# Minibinder mutations against a Microbacterium histidine phosphatase family protein

This site on a histidine phosphatase family protein from Microbacterium posed a problem of mixed charge. It consisted largely of loops, with arginines and acidic side chains interspersed among a few nonpolar ones. Charged groups are comfortable in water, so a binder that covers them has to make up for the water it displaces.

Target sequence: MVRLLLVRHATADWPDGVDDLERPVTAQGAAAARELGAYIAAHDLTPDVALVSVARRTRQTWEQLASELPTALDAQFEEDAYAASARRLLQVVRERGGDAETVLVVGHNPGIHDLVAVLSADRERVPLSYPTTTLAVLDLPADGWSGVEVGTASVERVVVKRSR

Starting minibinder, 70 residues: GEEEKEEEREEMRDAGEKLYDFFVELFKEIDRELKKILGGVDPKLYRDLKEALRDIFRDIDHAIDRIFGV

The predicted pose of the binder on its target:
């Protein structure tokens, strides 16, 4: 059994002249990310490994979230997670999960939402929507991350912290 | 000025979030009706239509992100 936490980045801004890769989170998005971090800490969901897309908004989401965790954890910043499809995200998870019991991913829609759907054993448990700063907690029967299979996950909970 | 541009972007994000919420509620309602009609009678067709609904929502979500920056 391993556990996967799938996070869509917090609400991002798009200032004039800023490439998509460099879009920052908003102040409201940063606050929502901290609320998600506090939730993770309070519910014993702290990850062993964090795999975070290289985009500024996903890195900032991780930084704000991690500020609330009980232990310091350095993220692994993954170029292959940037705007990635579900298939590509799954590959990143399989390759980078290592010996972790709990892996957290901070990524982008539609790939992060699609990955919940692809992994879920029960399509009824897959949320219809996945707004910014949403967390899905997936329990997987795999014997390590390289062995994670599609359609095998239990969606244990979905948490929405989107700022308004 | 910079402050006016910031406010304009915030208004666009707010509009995008409201539009997103509108489609979420609409598609939840459609799903409920599909389940009533087909869930007991033709569960496979229900599941196929729900997957199609999810695909449509994905495209809508993507468009909202591109237009409104959310």
């Amino acid at each position: 059994m391993v556990r996967l936490l799938l996070v869509r980045h917090a609400t991002a801004d798009w200032p004039d002249g800023v490439d998509d890769l460099e879009r920052p989170v908003t102040a409201q998005g940063a606050a929502a990310a901290r609320e998600l971090g506090a939730y993770i800490a309070a519910h014993d969901l702290t990850p062993d490994v964090a795999l975070v897309s290289v985009a500024r908004r996903t890195r900032q989401t991780w930084e704000q979230l991690a500020s609330e965790l009980p232990t310091a954890l350095d993220a692994q910043f993954e170029e292959d997670a940037y705007a990635a499809s579900a298939r590509r995200l799954l590959q990143v998870v399989r390759e980078r999960g290592g010996d972790a019991e709990t892996v957290l991913v901070v990524g982008h829609n539609p790939g992060i939402h699609d990955l919940v759907a692809v992994l879920s054993a029960d399509r009824e448990r897959v949320p219809l929507s996945y707004p910014t700063t949403t967390l899905a907690v997936l329990d997987l029967p795999a014997d390590g991350w390289s062995g994670v299979e599609v359609g095998t996950a239990s969606v244990e909970r979905v948490v929405v912290k989107r700022s308004r | 000025g910079e402050e006016e541009k910031e406010e304009e972007r915030e208004e666009m994000r707010d509009a995008g979030e409201k539009l997103y919420d509108f489609f979420v509620e609409l598609f939840k309602e459609i799903d409920r009706e599909l389940k009533k009609i087909l869930g007991g009678v033709d569960p496979k067709l229900y599941r196929d239509l729900k997957e199609a609904l999810r695909d449509i929502f994905r495209d809508i979500d993507h468009a909202i992100d591109r237009i409104f920056g959310v």

All structures and outcomes described here were computed, and none was measured in an experiment. Every mutation was made in the binder, and each mutant was built on the running best and compared with it.

## R13P/R58K

R13P/R58K left the binder's predicted hold on the target looser than that of the starting design. Neither design could be placed on the target with confidence, so contacts offered no explanation. Proline tends to disrupt helices and may have done so in binder helix 1, but its effect could not be separated from that of the lysine in helix 2. The start remained the running best.

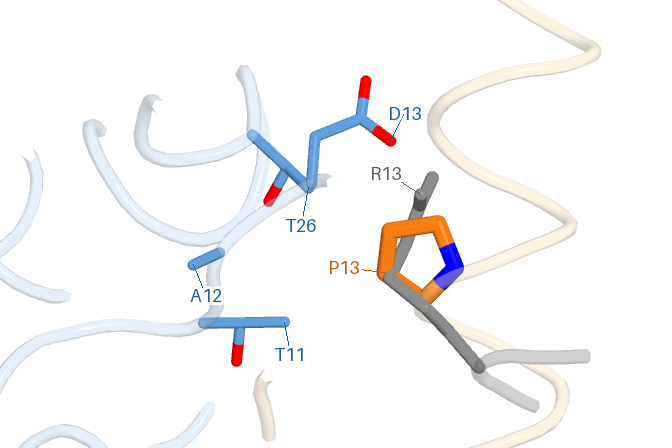
Binder mutation R13P is shown near target T11, A12, D13 and T26, with the old side chain gray, the new one orange and target residues blue. Here and below, any dashes link polar atoms that lie close in one sampled model; the description keeps to bonds found in a majority of the models.

## K18D/E51L

K18D/E51L pushed predicted binding sharply upward. The binder now took up a defined position, in which D18 on helix 1 formed a salt bridge with target R164 and L51 on helix 2 rested against target R123. Replacing lysine with aspartate plausibly turned repulsion into attraction, while leucine can cover the hydrocarbon part of an arginine. Neither mutation was tested alone, and both were carried forward.

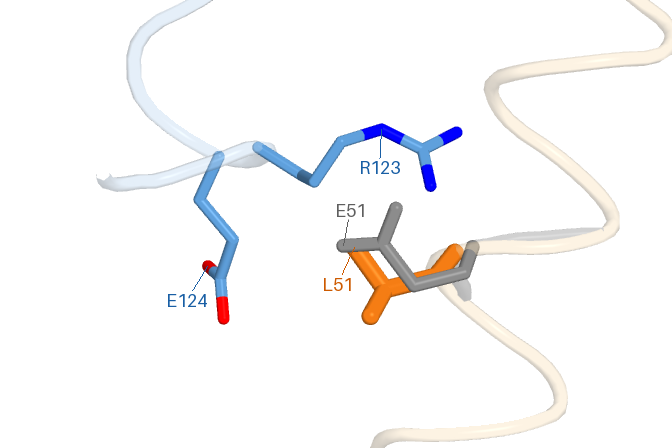
E51L is shown beside target R123 and E124, with the old binder laid onto the new pose.

## V70I

Per the model, V70I probably enhanced recognition of the target. At the binder's last position, in a loop, valine had made a backbone hydrogen bond to target R8. Isoleucine only grazed target R8, R23 and T132, so the contacts did not account for the gain. V70I joined the running best.

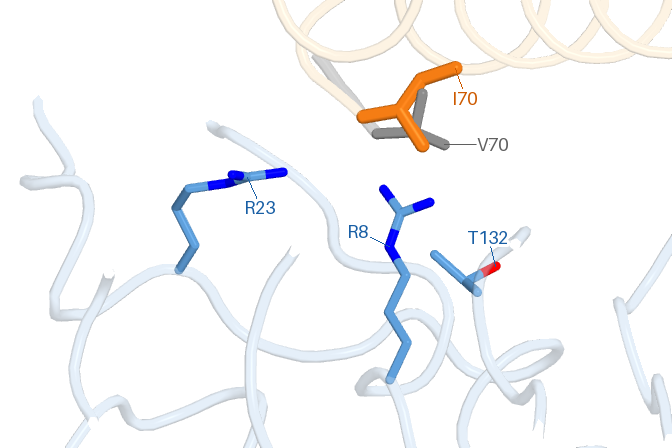
V70I is shown with target R8, R23 and T132.

## R54W/D55Q

The computed verdict on R54W/D55Q was strongly destabilizing for binding. On binder helix 2, R54 had lain against target E124 and L128 and hydrogen bonded to the backbone of V126, while binder D55 had formed a salt bridge with target R123. Tryptophan touched V126 and L128 without that hydrogen bond, and glutamine scarcely reached R123. Binder R47 also lost its salt bridge to target E124, although binder F57 gained contact with L128. Nonpolar contact apparently could not replace the polar pairings, and both mutations were dropped.

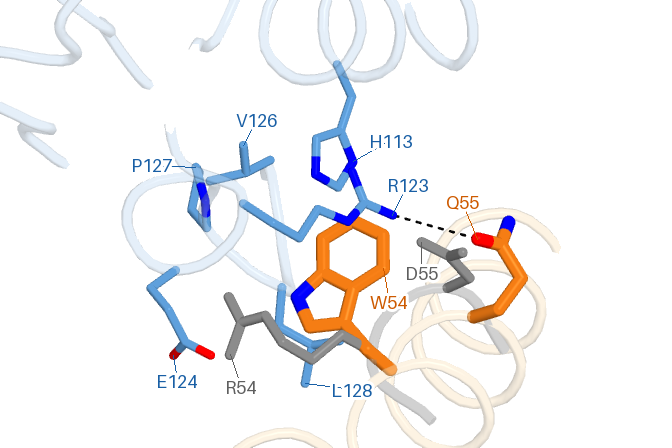
R54W/D55Q is shown with target H113, R123, E124, V126, P127 and L128.

## R9E

R9E left the modelled hold on the target looser than in the running best. R9, on binder helix 1, had formed a salt bridge with target D13 and leaned on target P15. Glutamate gave up both contacts and put a negative charge near D13, the likely cause of the decline. Binder E6 no longer sat close to that aspartate, but any relief was evidently insufficient, and R9 stayed.

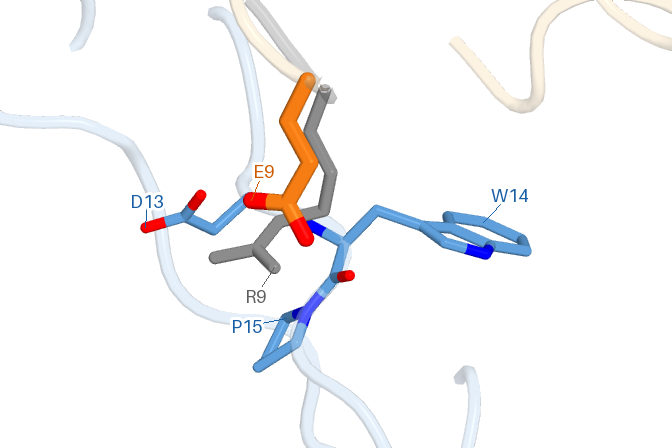
R9E is shown with target D13, W14 and P15.

## E17I

Basically, E17I moved predicted binding neither up nor down. E17, on binder helix 1, had lain against target R162 and R164, with a salt bridge to the first and a backbone hydrogen bond to the second. Isoleucine kept only the packing. Elsewhere, binder R9 and F57 gained packing against target D13 and L128, respectively, while binder R54 lost its packing against target E124. These shifts may have balanced out, and the mutation was not kept.

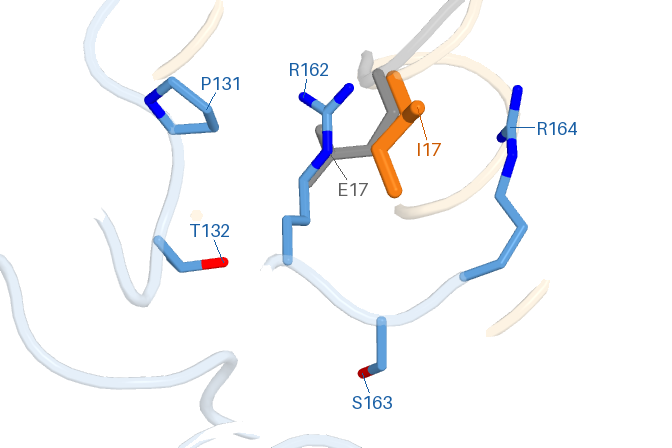
E17I is shown with target P131, T132, R162, S163 and R164.

## R13D

According to the model, R13D probably impaired recognition of the target. Binder R13, on helix 1, had formed a salt bridge with target D13, whereas the new aspartate found no lasting partner. One helical turn away, binder R9 lost its contacts with target D13 and P15, and binder E6 was no longer near D13. This suggested that the whole stretch had loosened from the target loop. The arginine was retained.

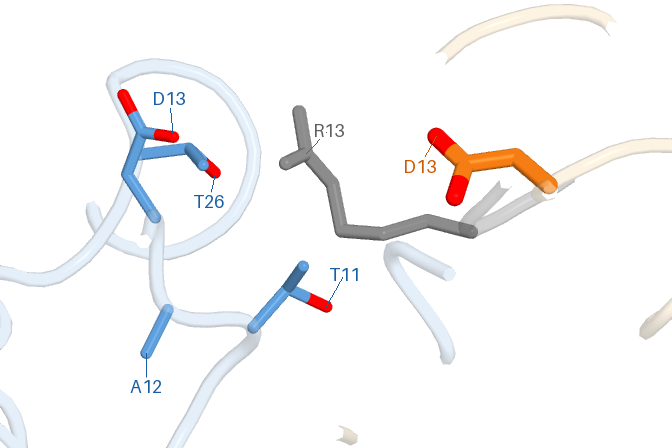
R13D is shown with target T11, A12, D13 and T26.

## E6Y

For E6Y, the predicted verdict was neutral for binding. Glutamate, early in binder helix 1, had sat near the like charge of target D13, and tyrosine packed against that residue instead. Since removing the charge brought no clear benefit, the repulsion probably cost little. The running best kept E6.

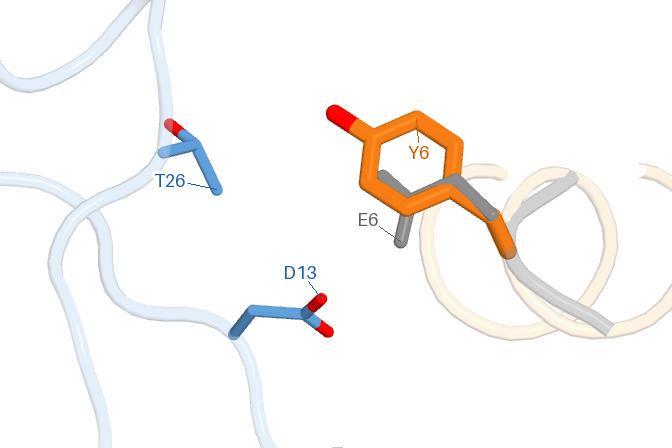
E6Y is shown with target D13 and T26.

## Y20R

Y20R left the binder's predicted hold much tighter. The tyrosine on helix 1 had only brushed target R8, S129 and R162. Arginine settled against target S129 and P131, and binder D61 gained a hydrogen bond to the backbone of target Y130. The new positive charge lay near target R8 and R162, which would ordinarily be unfavorable, so the closer fit along the loop seemingly outweighed the repulsion. This mutant became the running best.

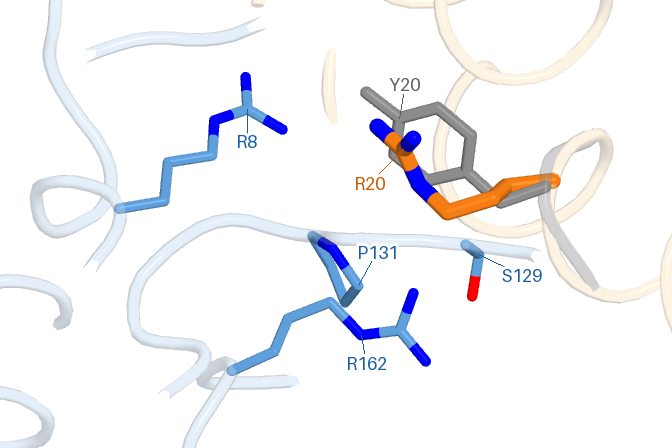
Y20R is shown with target R8, S129, P131 and R162.

## E17L

E17L pushed computed binding steeply downward. Leucine still touched target R164 but lost glutamate's packing and salt bridge with target R162. New bonds from binder R58 to target D114, and from the backbone of binder I70 to target R8, did not make up the difference, and E17 stayed.

Isoleucine had been tolerated here before Y20R. The acid may have mattered more once binder R20 added positive charge near R162, although the different shapes of leucine and isoleucine could also have contributed.

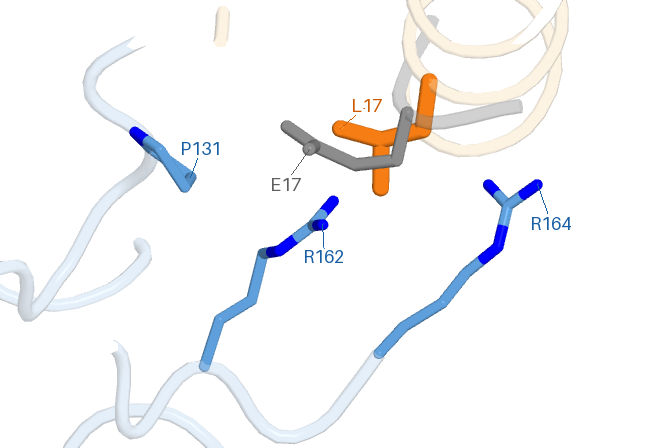
E17L is shown with target P131, R162 and R164.

## F27V

Per the model, F27V probably weakened recognition of the target. Both side chains reached from binder helix 1 to target L128, and the mutant added a contact between binder F57 and target S129 and a salt bridge between binder R58 and target D114. No lost contact explained the decline, but the smaller valine may have covered L128 less fully or supported the binder's helices less well. It was not adopted.

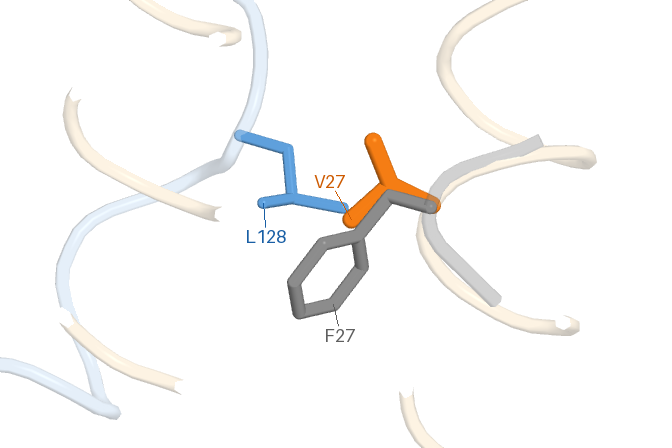
F27V is shown with target L128.

## F27W

The modelled verdict on F27W was neutral for binding. Tryptophan met target L128 as phenylalanine had, and the other contacts were unchanged. Taken with the valine mutant, this suggested that the position needed a large nonpolar side chain but gained nothing from bulk beyond phenylalanine, which remained in place.

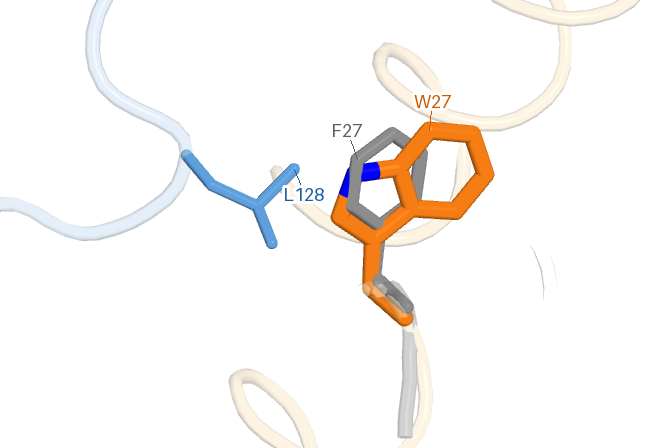
F27W is shown with target L128.

## E17R

E17R loosened the predicted hold relative to the running best. Arginine lost glutamate's contacts with target R162 and lay against the like charge of target R164. Binder D21 lost its salt bridge to R164, and binder D61 its hydrogen bond to target Y130. In exchange, binder D14 paired with R164, and the backbone of binder I70 bonded to target R8 and T132. The result fitted a preference for an acid here in the presence of binder R20, though charge alone could not explain why leucine had fared worse. E17 was retained.

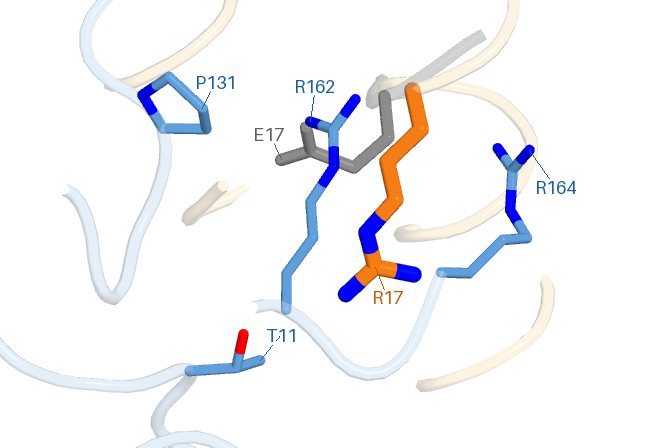
E17R is shown with target T11, P131, R162 and R164.

## F57Q

Basically, F57Q left predicted binding where it was. Glutamine on binder helix 2 kept phenylalanine's contact with target L128, and binder R58 gained a salt bridge to target D114. An aromatic ring therefore seemed dispensable at this position, but the mutation was not carried forward.

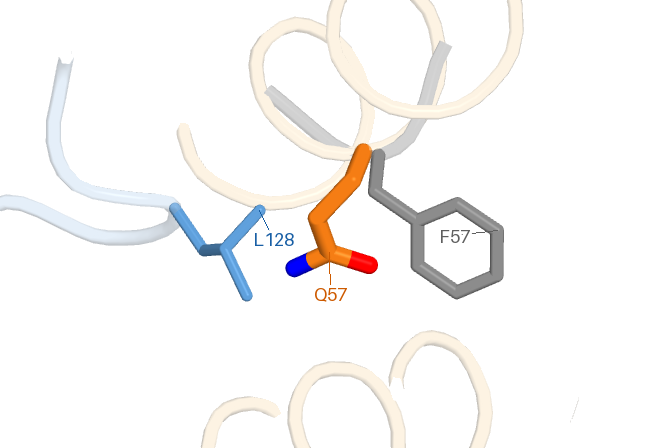
F57Q is shown with target L128.

## H62L

In the model, H62L probably impaired recognition of the target. H62, on binder helix 2, had nestled against target P110 and H113 and hydrogen bonded to the latter, whereas leucine reached only P110. Binder R20, D55 and R58 also lost their respective contacts with target P131, R123 and H113, although R58 gained a salt bridge to target D114. Histidine's polar ring may have helped seat the binder more broadly, and it stayed.

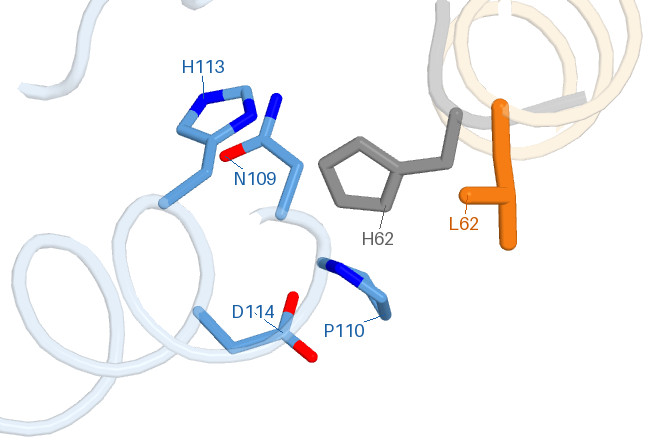
H62L is shown with target N109, P110, H113 and D114.

## R58Y

R58Y received a computed verdict of neutral for binding. Arginine on binder helix 2 had rested on target H113. Tyrosine kept that contact, reached target A117, and hydrogen bonded to the backbone of H113 and to both the backbone and side chain of target D114. Binder R54 also gained a bond to the backbone of target R123. The extra hydrogen bonds may merely have repaid the cost of displacing water, and the running best kept R58.

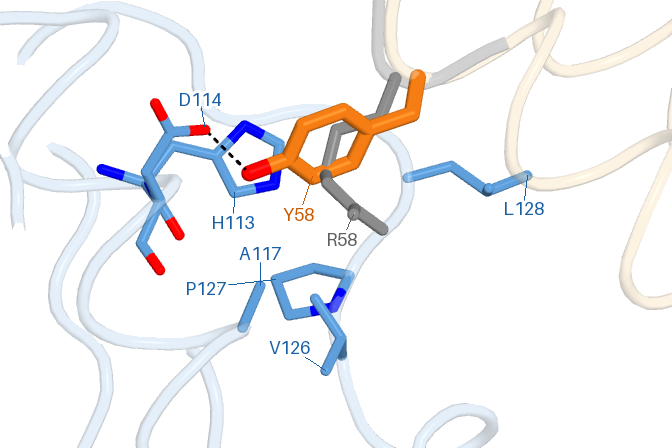
R58Y is shown with target H113, D114, A117, V126, P127 and L128.

## D14P/L51F

D14P/L51F left the modelled hold on the target looser. Binder position 14 made only glancing contact with target R164 before and after, while phenylalanine at 51 kept leucine's contact with target R123 and added E124. Binder R9 lost its packing against target P15, though binder R13 reached target T11 and binder R58 paired with target D114. Proline may have distorted helix 1, but neither mutation was tested alone, and neither was kept.

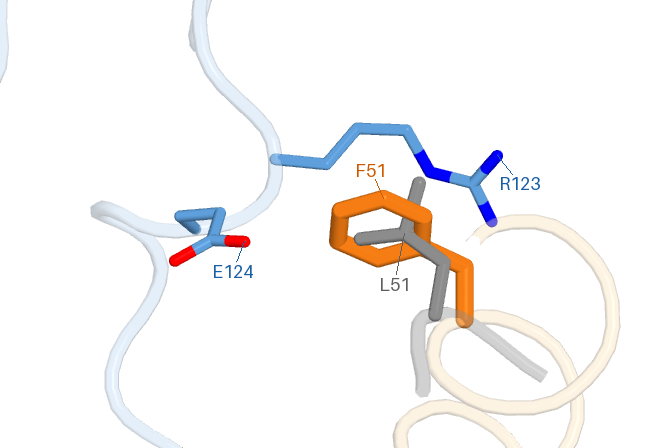
L51F is shown with target R123 and E124.

## E17L/R54K

E17L/R54K pushed predicted binding downward. Leucine again gave up the contacts with target R162, and binder D61 lost its bond to target Y130. Lysine preserved arginine's packing against target L128 and its hydrogen bonds to the backbone of E124 and V126, adding one to that of R123. Binder R47 and R58 gained contacts with target E124 and D114, respectively. E17L alone had caused a larger decline, so it was the likely source of harm, and lysine may have softened the effect. The running best was unchanged.

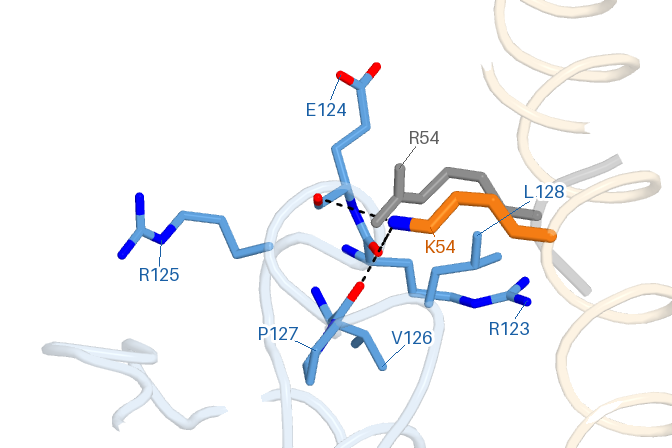
R54K is shown with target R123, E124, R125, V126, P127 and L128.

## K18D/Y20R/E51L/V70I

The best design overall carried K18D/Y20R/E51L/V70I. It ranked far above the start in predicted binding, and its interface was modelled with confidence.

Final sequence: GEEEKEEEREEMRDAGEDLRDFFVELFKEIDRELKKILGGVDPKLYRDLKLALRDIFRDIDHAIDRIFGI

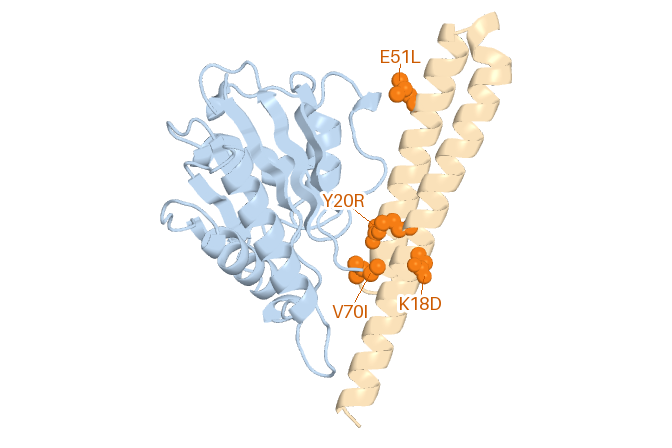
The whole final complex is shown with the target pale blue, the binder pale orange and the side chains that differ from the start as orange spheres.

## What the target wanted from a binder

On binder helix 1, the predictions favored charges matched to each patch of the target: arginines at 9 and 13 facing target D13, and acids at 17, 18 and 21 facing target R162 and R164. They also favored arginine over tyrosine at 20, against target S129 and P131, and a large aromatic side chain at 27, against target L128.

On binder helix 2, the favored design placed leucine at 51 and aspartate at 55 against target R123, a long basic hydrogen bond donor at 54 against the target backbone, and histidine at 62 against target H113. Binder D61 and D65 added polar contacts, although these, like D21, were never varied. Isoleucine was preferred to valine at the terminal position 70 for no evident reason, while positions 6, 57 and 58 each tolerated a quite different side chain.

The predictions argued against acids at binder positions 9 and 13, leucine or arginine at 17 alongside R20, valine at 27 and leucine at 62. On the less specific evidence of paired mutations, they also disfavored prolines in helix 1 and the joint removal of the charges at 54 and 55.